Engineer: The target is the Ti-type conjugative transfer relaxase TraA from Sphingobium yanoikuyae, possibly just one domain of it.

Target sequence: MKGGIHRISSDRFIADWQSSDSQRQALSRSGDHNASGKVREAMAGMAKGLERDPQLESLLRNRTQELGLSSQSGQSLSQDLQRHLGRSLGRGLGL

Starting nanobody: QVQLVESGGGLVQAGGSLRLSCAASGFTGSIFYGYWYRQAPGKEREWVAAILTLIGFTRYADSVKGRFTISRDNAKNTVYLQMNSLKPEDTAVYYCNVQILRRGGSLEDYWGQGTQVTVSA

The two are predicted to dock like this:
């Protein structure tokens, strides 16, 4: 009832994102690509969830640096976060 | 229908231990994060611990670090809280909260009804 507070707070989202991202990268550096990939998939789920939570998404737009994002033009936060996950795979030249 | 069943609460003397369980059922998919929160009388609900269930990575509130351990059994869709070295200030209703990752990538939060933990001096 009062707790109808099933809404994920922006602080919790950021803490979970930062911890998961750090663990994902550490697993990749240690060669455990299977586990790293599973964490990345779950983090993509976190990002996709913002498409159905506009209040959380709005709060997070003021804190994108804490999520590891640079400024991006015209894209949803979900898309920016998912792109961030792809970037850490080192796929682009000029890395 | 998703159901969370919490158990393991009770009365214990300071310095004692309790183990809480939170069994989740009624869904297809998996728990992504498990959490424990607590609420003492007259206070706001506060976060206690979190676990990223895929790999077992854990985080704790400063007030419980070193005394509490969150864990999980993914085969049983169950999250646990082992509470050691309990203090009277740990007295609260403890709530399980889980994020369930559904097909299609959506995350849904579910809360248990709570279990009372009382630590006597």
């Amino acid at each position: 009832m009062k707790g109808g507070i099933h809404r994920i707070s922006s602080d919790r989202f950021i803490a979970d994102w930062q911890s998961s991202d750090s663990q994902r990268q550490a697993l990749s550096r240690s060669g455990d690509h299977n586990a790293s990939g599973k964490v990345r998939e779950a983090m993509a789920g976190m990002a996709k969830g913002l498409e159905r939570d506009p209040q959380l998404e709005s709060l997070l737009r003021n804190r994108t640096q804490e999520l590891g994002l640079s400024s991006q033009s015209g894209q949803s936060l979900s898309q920016d976060l998912q792109r961030h996950l792809g970037r850490s795979l080192g796929r682009g030249l000029g890395l | 229908q998703v159901q969370l069943v919490e158990s393991g609460g009770g009365l214990v003397q300071a310095g004692g231990s309790l183990r809480l369980s939170c069994a989740a059922s009624g869904f297809t998919g998996s728990i992504f994060y498990g959490y424990w929160y607590r609420q003492a009388p007259g206070k706001e609900r506060e976060w206690v611990a979190a676990i990223l269930t895929l790999i077992g990575f854990t985080r704790y509130a400063d007030s419980v670090k070193g005394r509490f351990t969150i864990s999980r059994d993914n085969a049983k869709n169950t999250v646990y809280l082992q509470m050691n070295s309990l203090k009277p200030e740990d007295t609260a209703v403890y709530y399980c909260n889980v994020q369930i990752l559904r097909r299609g990538g959506s995350l849904e939060d579910y809360w248990g009804q709570g279990t009372q933990v009382t630590v006597s001096a």

Analyst: Every structure and effect on binding here comes from computation, not from experiment.

Engineer: Numbering sequentially along each chain, the first mutant has Y to L at position 33 in CDR1 and Q to H at position 99 in CDR3. Y33 packs against the target's D16 and hydrogen-bonds to its backbone and to S20, while Q99 only grazes the target's R12. Is this a better binder than the baseline, our starting design?

Analyst: No, it's predicted to be far poorer, and no reliable binding pose emerges. Losing the tyrosine's hydrogen bonds may matter, but the mutations' effects can't be separated.

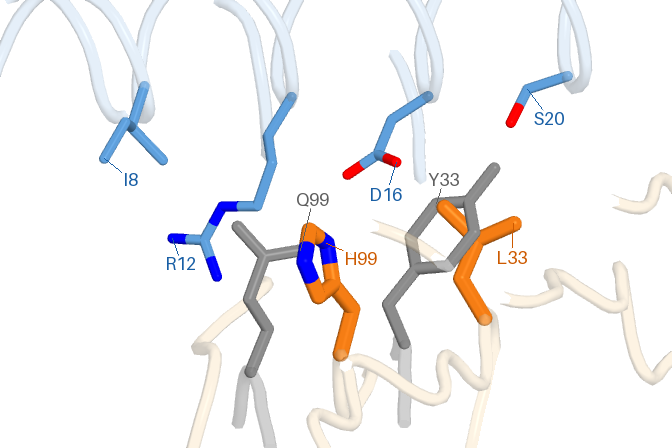
Y to L at position 33 and Q to H at position 99, with old side chains gray, new ones orange, and target residues I8, R12, D16 and S20 blue. The close-ups each come from a single predicted structure, whose polar contacts are dashed; some don't hold up in repeat predictions, and the text doesn't count them.

Engineer: Next is L to F at position 54 in CDR2, where the leucine brushes the target's V39. Stronger or weaker?

Analyst: Neither, it's predicted to be about on par. The ring lies against the target's K38, apparently trading one modest contact for another. The baseline keeps L54.

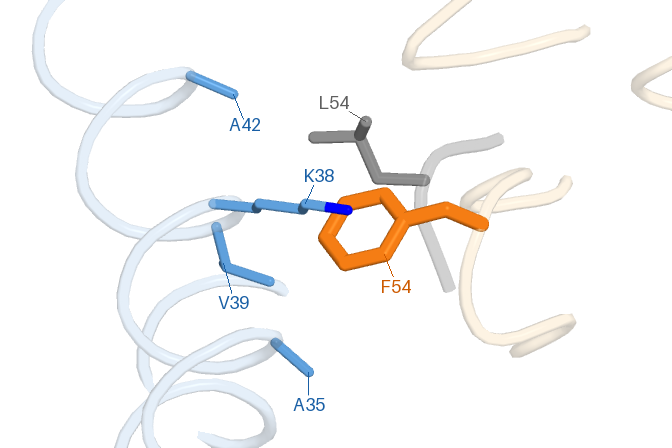
L to F at position 54, beside target residues A35, K38, V39 and A42.

Engineer: What's your verdict on Y to K at position 33, replacing the tyrosine that holds the target's D16 and S20?

Analyst: Very unfavourable; predicted binding drops sharply, with no dependable pose. Lysine could in principle pair with aspartate, but a flexible charged chain seems a poor substitute for the ring here.

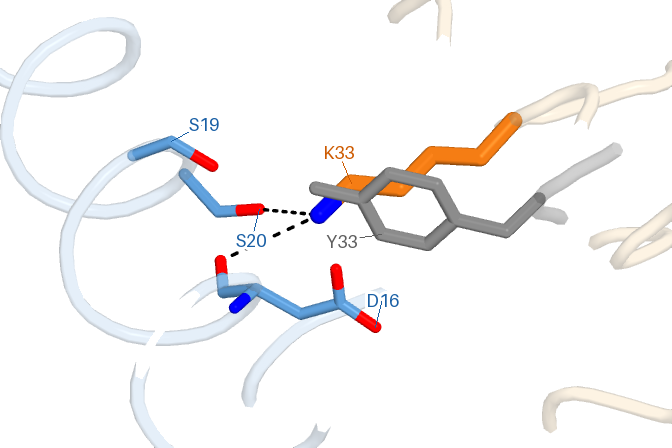
Y to K at position 33, with target residues D16, S19 and S20.

Engineer: Take Y to R at position 35 in CDR1 with D to W at position 109 in CDR3. Y35 hydrogen-bonds to the target's R12 and D16 and packs on R12, and D109 forms a salt bridge with that arginine. Does this bind better?

Analyst: No, it's expected to bind far worse, and the complex can't be placed with confidence. Together the mutations remove a negative partner of R12 and put a positive charge nearby, which is plausibly repulsive, though either could be responsible.

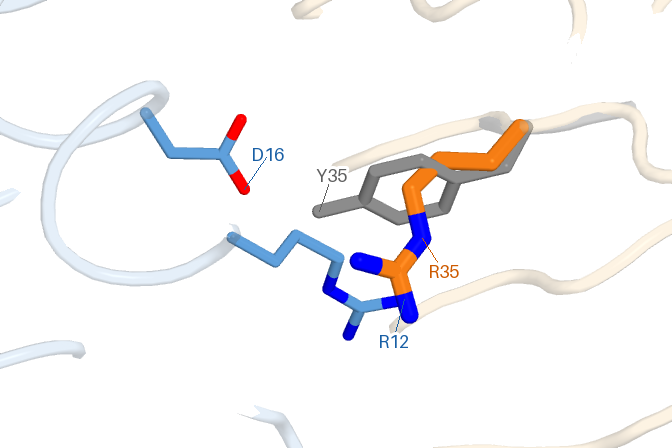
Y to R at position 35, laid onto the baseline's pose beside target residues R12 and D16.

Engineer: Now Y to H at position 33 with N to Y at position 97 in CDR3. Y33 engages the target's D16 and S20, and N97 hydrogen-bonds to its R12. Stronger or weaker?

Analyst: Much weaker in the prediction, with no trustworthy pose. Histidine may fall short of the tyrosine's reach, or the bulky Y97 may crowd R12; this mutant can't tell us which.

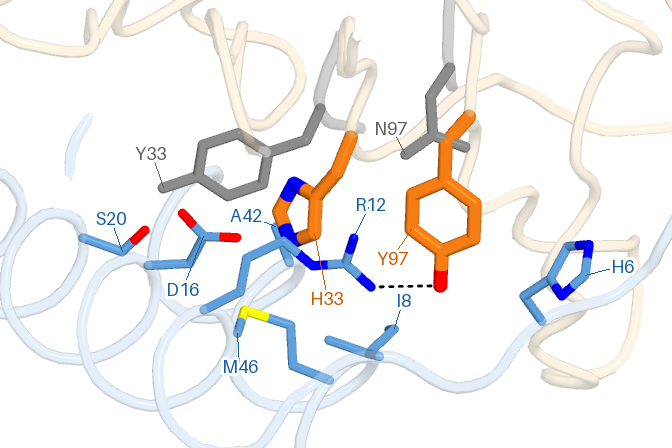
Y to H at position 33 and N to Y at position 97, among target residues including R12, D16 and S20.

Engineer: How do you judge L to E at position 107 in CDR3? The leucine rests on the target's G45 and M46.

Analyst: Neutral; predicted binding is essentially flat. The glutamate gives up that packing and just skims the target's R52. Meanwhile the binder's D109 and W111 gain contacts with the target's I8 and I5, respectively, which may compensate. L107 stays.

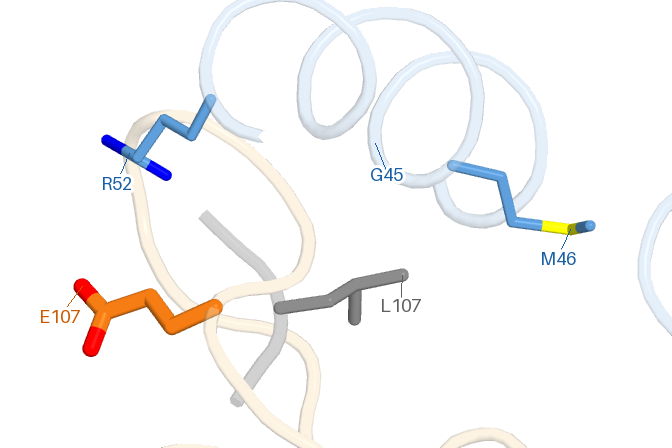
L to E at position 107, near target residues G45, M46 and R52.

Engineer: Does Y to A at position 33, removing the ring that lies on the target's D16 and reaches S20, make a better binder?

Analyst: No, a far poorer one by prediction, and its pose is uncertain. A methyl group probably leaves too little to cover that stretch of helix.

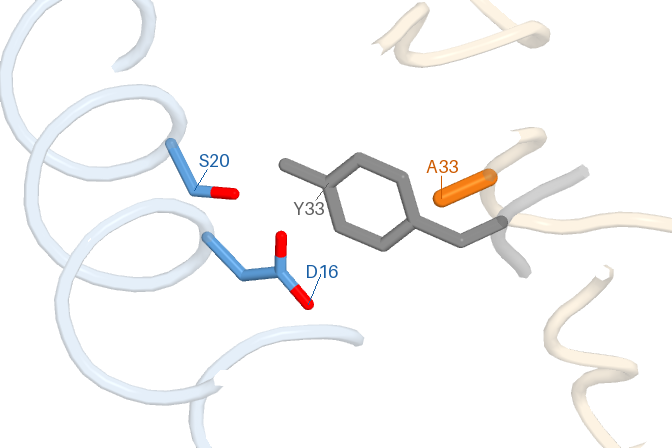
Y to A at position 33, facing target residues D16 and S20.

Engineer: And Y to S at position 33, again replacing the partner of the target's D16 and S20? Stronger or weaker?

Analyst: Weaker, the prediction says. Serine makes no lasting contact with the target. It has a hydroxyl, as tyrosine does, but presumably holds it too close to the binder's backbone to be useful.

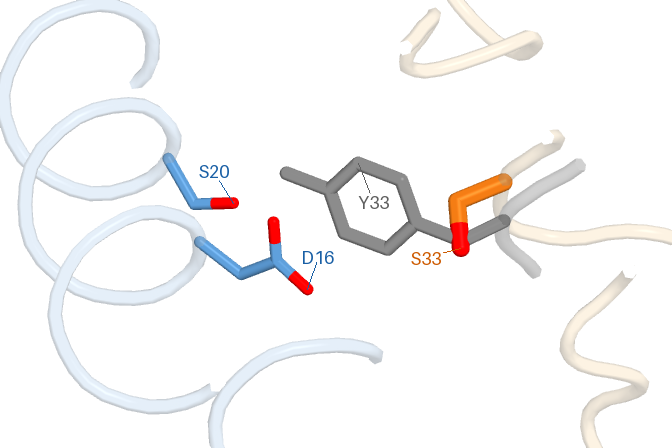
Y to S at position 33, with target residues D16 and S20.

Engineer: What's the verdict on S to R at position 106 in CDR3? That serine has no consistent contact with the target.

Analyst: Favourable; predicted binding goes up, and this mutant becomes the baseline. The arginine makes only glancing contact with the target's R52, another positive residue, so the contacts don't explain the gain.

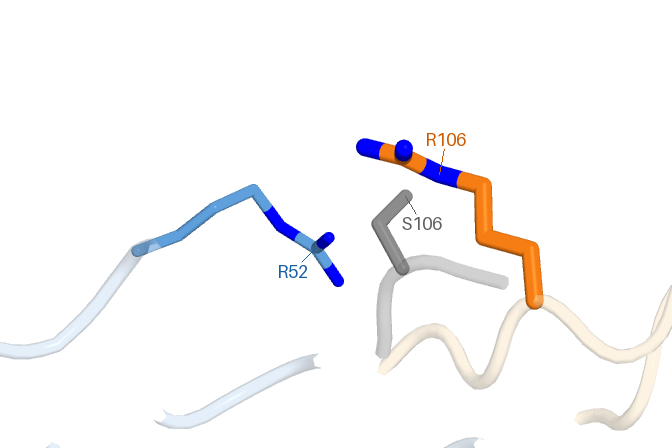
S to R at position 106, near target residue R52.

Engineer: With R106 in place, consider L to F at position 54 again. The leucine now packs against the target's A35. Is the mutant a better binder?

Analyst: No, it's predicted to be poorer. The ring again settles on the target's K38, and the binder's Y33 loses its hydrogen bond to the backbone of D16. In this pose, the extra bulk may disturb the neighbouring loop.

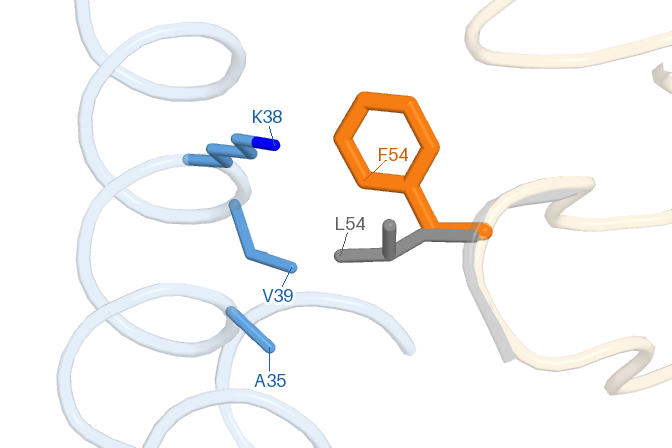
L to F at position 54, with target residues A35, K38 and V39.

Engineer: Then Y to V at position 35, where the tyrosine packs against and hydrogen-bonds to the target's R12 and D16. Stronger or weaker?

Analyst: Far weaker as modelled, with no reliable pose. Valine is short and nonpolar, so it likely can neither span those charged residues nor satisfy them.

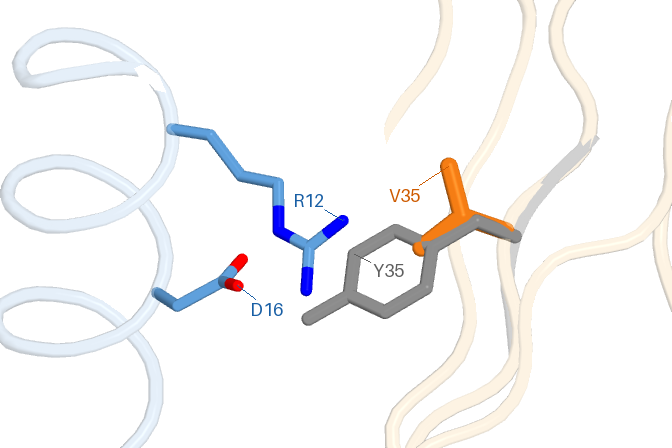
Y to V at position 35, laid onto the baseline's pose beside target residues R12 and D16.

Engineer: How do you rate Y to F at position 35? It keeps the ring but drops the hydroxyl that bonds to the target's R12 and D16.

Analyst: Very unfavourable; predicted binding falls steeply and the pose becomes uncertain. Since only the hydroxyl differs, its hydrogen bonds look central. A bare ring would leave those charges partly covered without a polar partner.

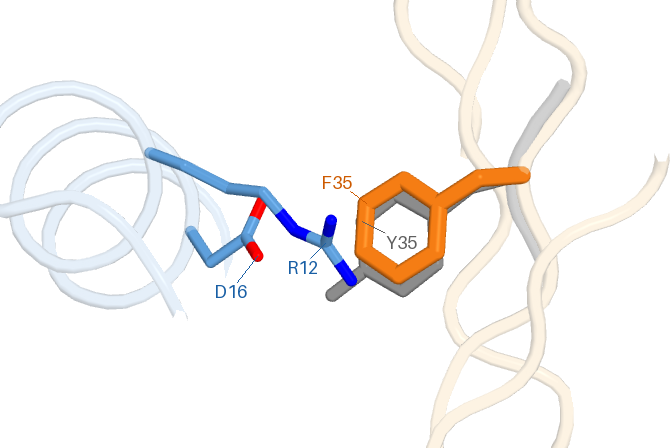
Y to F at position 35, facing target residues R12 and D16.

Engineer: Next, Y to N at position 33 with G to N at position 105 in CDR3. Y33 holds the target's D16 and S20, and G105 lightly touches its E41 and G45. Is that a better binder?

Analyst: No, it's computed to be far poorer, without a convincing pose. That resembles the earlier replacements of Y33, though losing glycine's flexibility could also contribute.

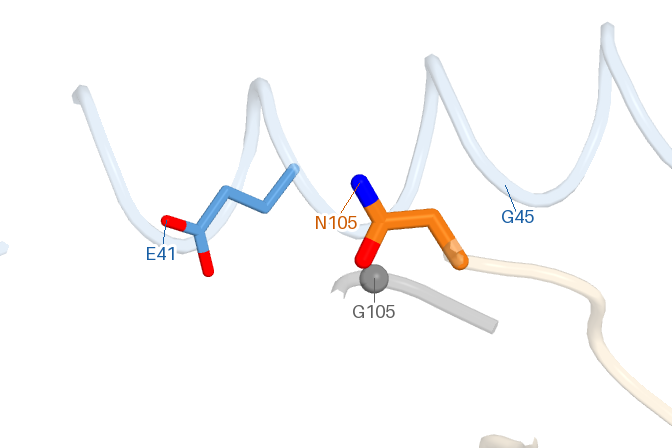
G to N at position 105, beside target residues E41 and G45.

Engineer: Now a pair in CDR2: L to Y at position 52 and L to F at position 54. L52 packs on the target's Q23, and L54 on its A35. Stronger or weaker?

Analyst: Stronger by prediction, so both mutations join the baseline. The pose shifts. Y52 hydrogen-bonds to the target's D16 and packs against D16 and S19, while F54 nestles among the target's Q23, L27, A35, K38 and V39. The backbones of the binder's T53 and I55 gain hydrogen bonds to Q23, and its F57 meets the target's S22. In exchange, the binder's Y33 lets go of D16, and its R59 loses a salt bridge to that aspartate.

Phenylalanine alone hurt predicted binding on the same baseline, so Y52 probably enables a pose where that ring fits. Y52 without F54 is untested.

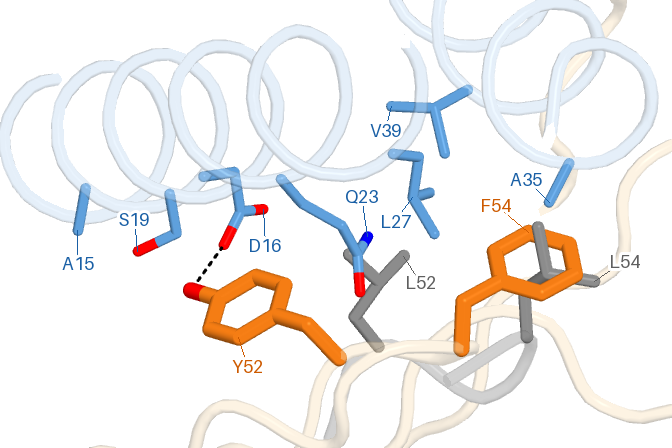
L to Y at position 52 and L to F at position 54, among target residues including D16, S19, Q23, L27, A35 and V39.

Engineer: In this shifted pose, Y35 still packs against and bonds to the target's R12 and D16. What's the verdict on Y to F at position 35 here?

Analyst: Very unfavourable; predicted binding plunges, and again no pose is dependable. The hydroxyl seems necessary even with the binder's Y52 also bonding to D16.

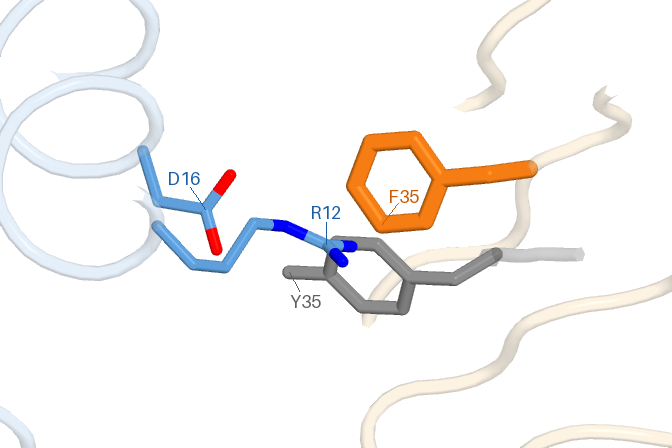
Y to F at position 35, with target residues R12 and D16.

Engineer: Consider Y to I at position 33, where the tyrosine now just hydrogen-bonds to the target's S20. Is the mutant a better binder?

Analyst: Yes, it's predicted to be far better, and it becomes the baseline. I33 packs against the target's D16. The binder's Y52 adds packing on the target's Q23, and the backbone of F54 takes over from T53 in hydrogen-bonding to Q23, although F54 stops packing on it.

The earlier replacements all came while Y33 was gripping D16. With Y52 doing that job, a compact branched side chain probably fits better and lets CDR2 settle. Those other residues are untested in this setting, so isoleucine may not be unique.

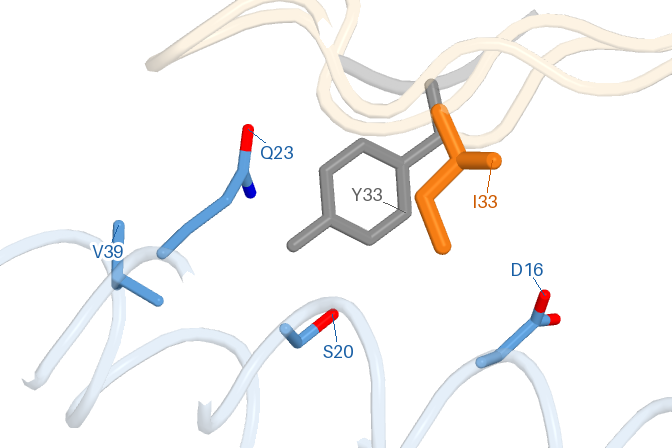
Y to I at position 33, with target residues D16, S20, Q23 and V39.

Engineer: And Y to L at position 52? The tyrosine hydrogen-bonds to the target's D16 and packs along D16, S19 and Q23. Stronger or weaker?

Analyst: Much weaker in the prediction, so Y52 stays. Leucine touches the target's S19, S20 and Q23 but no longer D16. The binder's F57 also loses the target's S22 and Q23, and L107 loses A42. This suggests the tyrosine's hold on D16 steadies the wider interface.

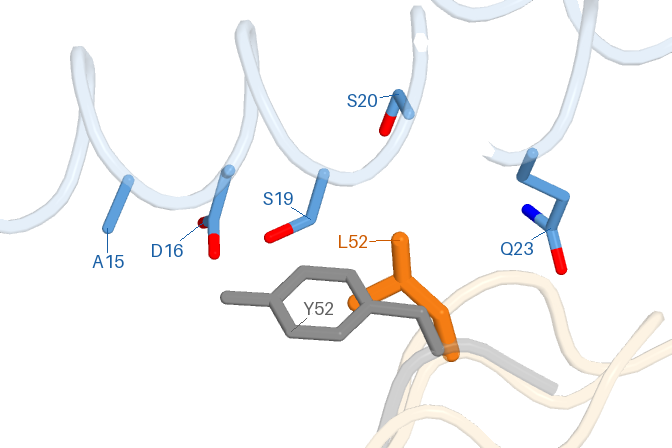
Y to L at position 52, beside target residues A15, D16, S19, S20 and Q23.

Engineer: Which design comes out best overall?

Analyst: The one with Y to I at position 33, L to Y at position 52, L to F at position 54 and S to R at position 106. It's predicted to bind far better than the start, with a confidently modelled interface.

Final sequence: QVQLVESGGGLVQAGGSLRLSCAASGFTGSIFIGYWYRQAPGKEREWVAAIYTFIGFTRYADSVKGRFTISRDNAKNTVYLQMNSLKPEDTAVYYCNVQILRRGGRLEDYWGQGTQVTVSA

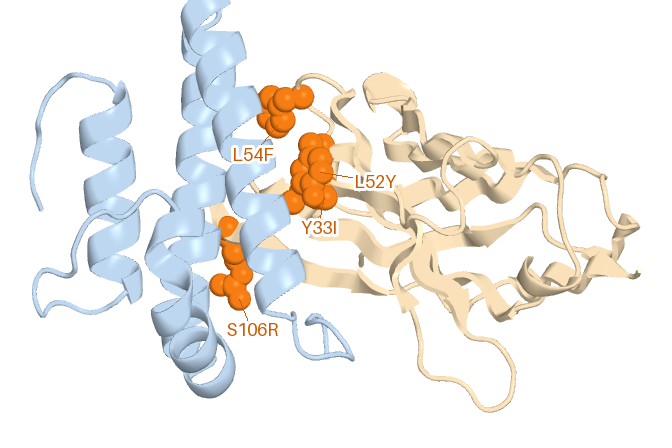
The whole final complex, with the target pale blue, the binder pale orange, and side chains that differ from the start as orange spheres.

Engineer: So what does this target want from a binder?

Analyst: The predictions favour polar partners for the target's R12 and D16. The binder's Y35 bridges them, Y37 and N97 hydrogen-bond to R12, D109 pairs with its charge, and Y52 secures D16. The evidence is clearest for tyrosines at 35 and 52.

Around that core, they favour hydrophobic packing: the binder's I33 against D16, F54 among the target's L27, A35, K38 and V39, and I55 and F57 along the helix around Q23, which also hydrogen-bonds to the CDR2 backbone. Arginine at binder position 106 is favoured for unclear reasons, and 107 tolerates glutamate.

They argue against removing the hydroxyl at 35, returning to leucine at 52 once I33 is present, or replacing Y33 with small or polar residues while it still holds D16. Positions 33, 52 and 54 are best chosen together, since what suits one appears to depend on the others.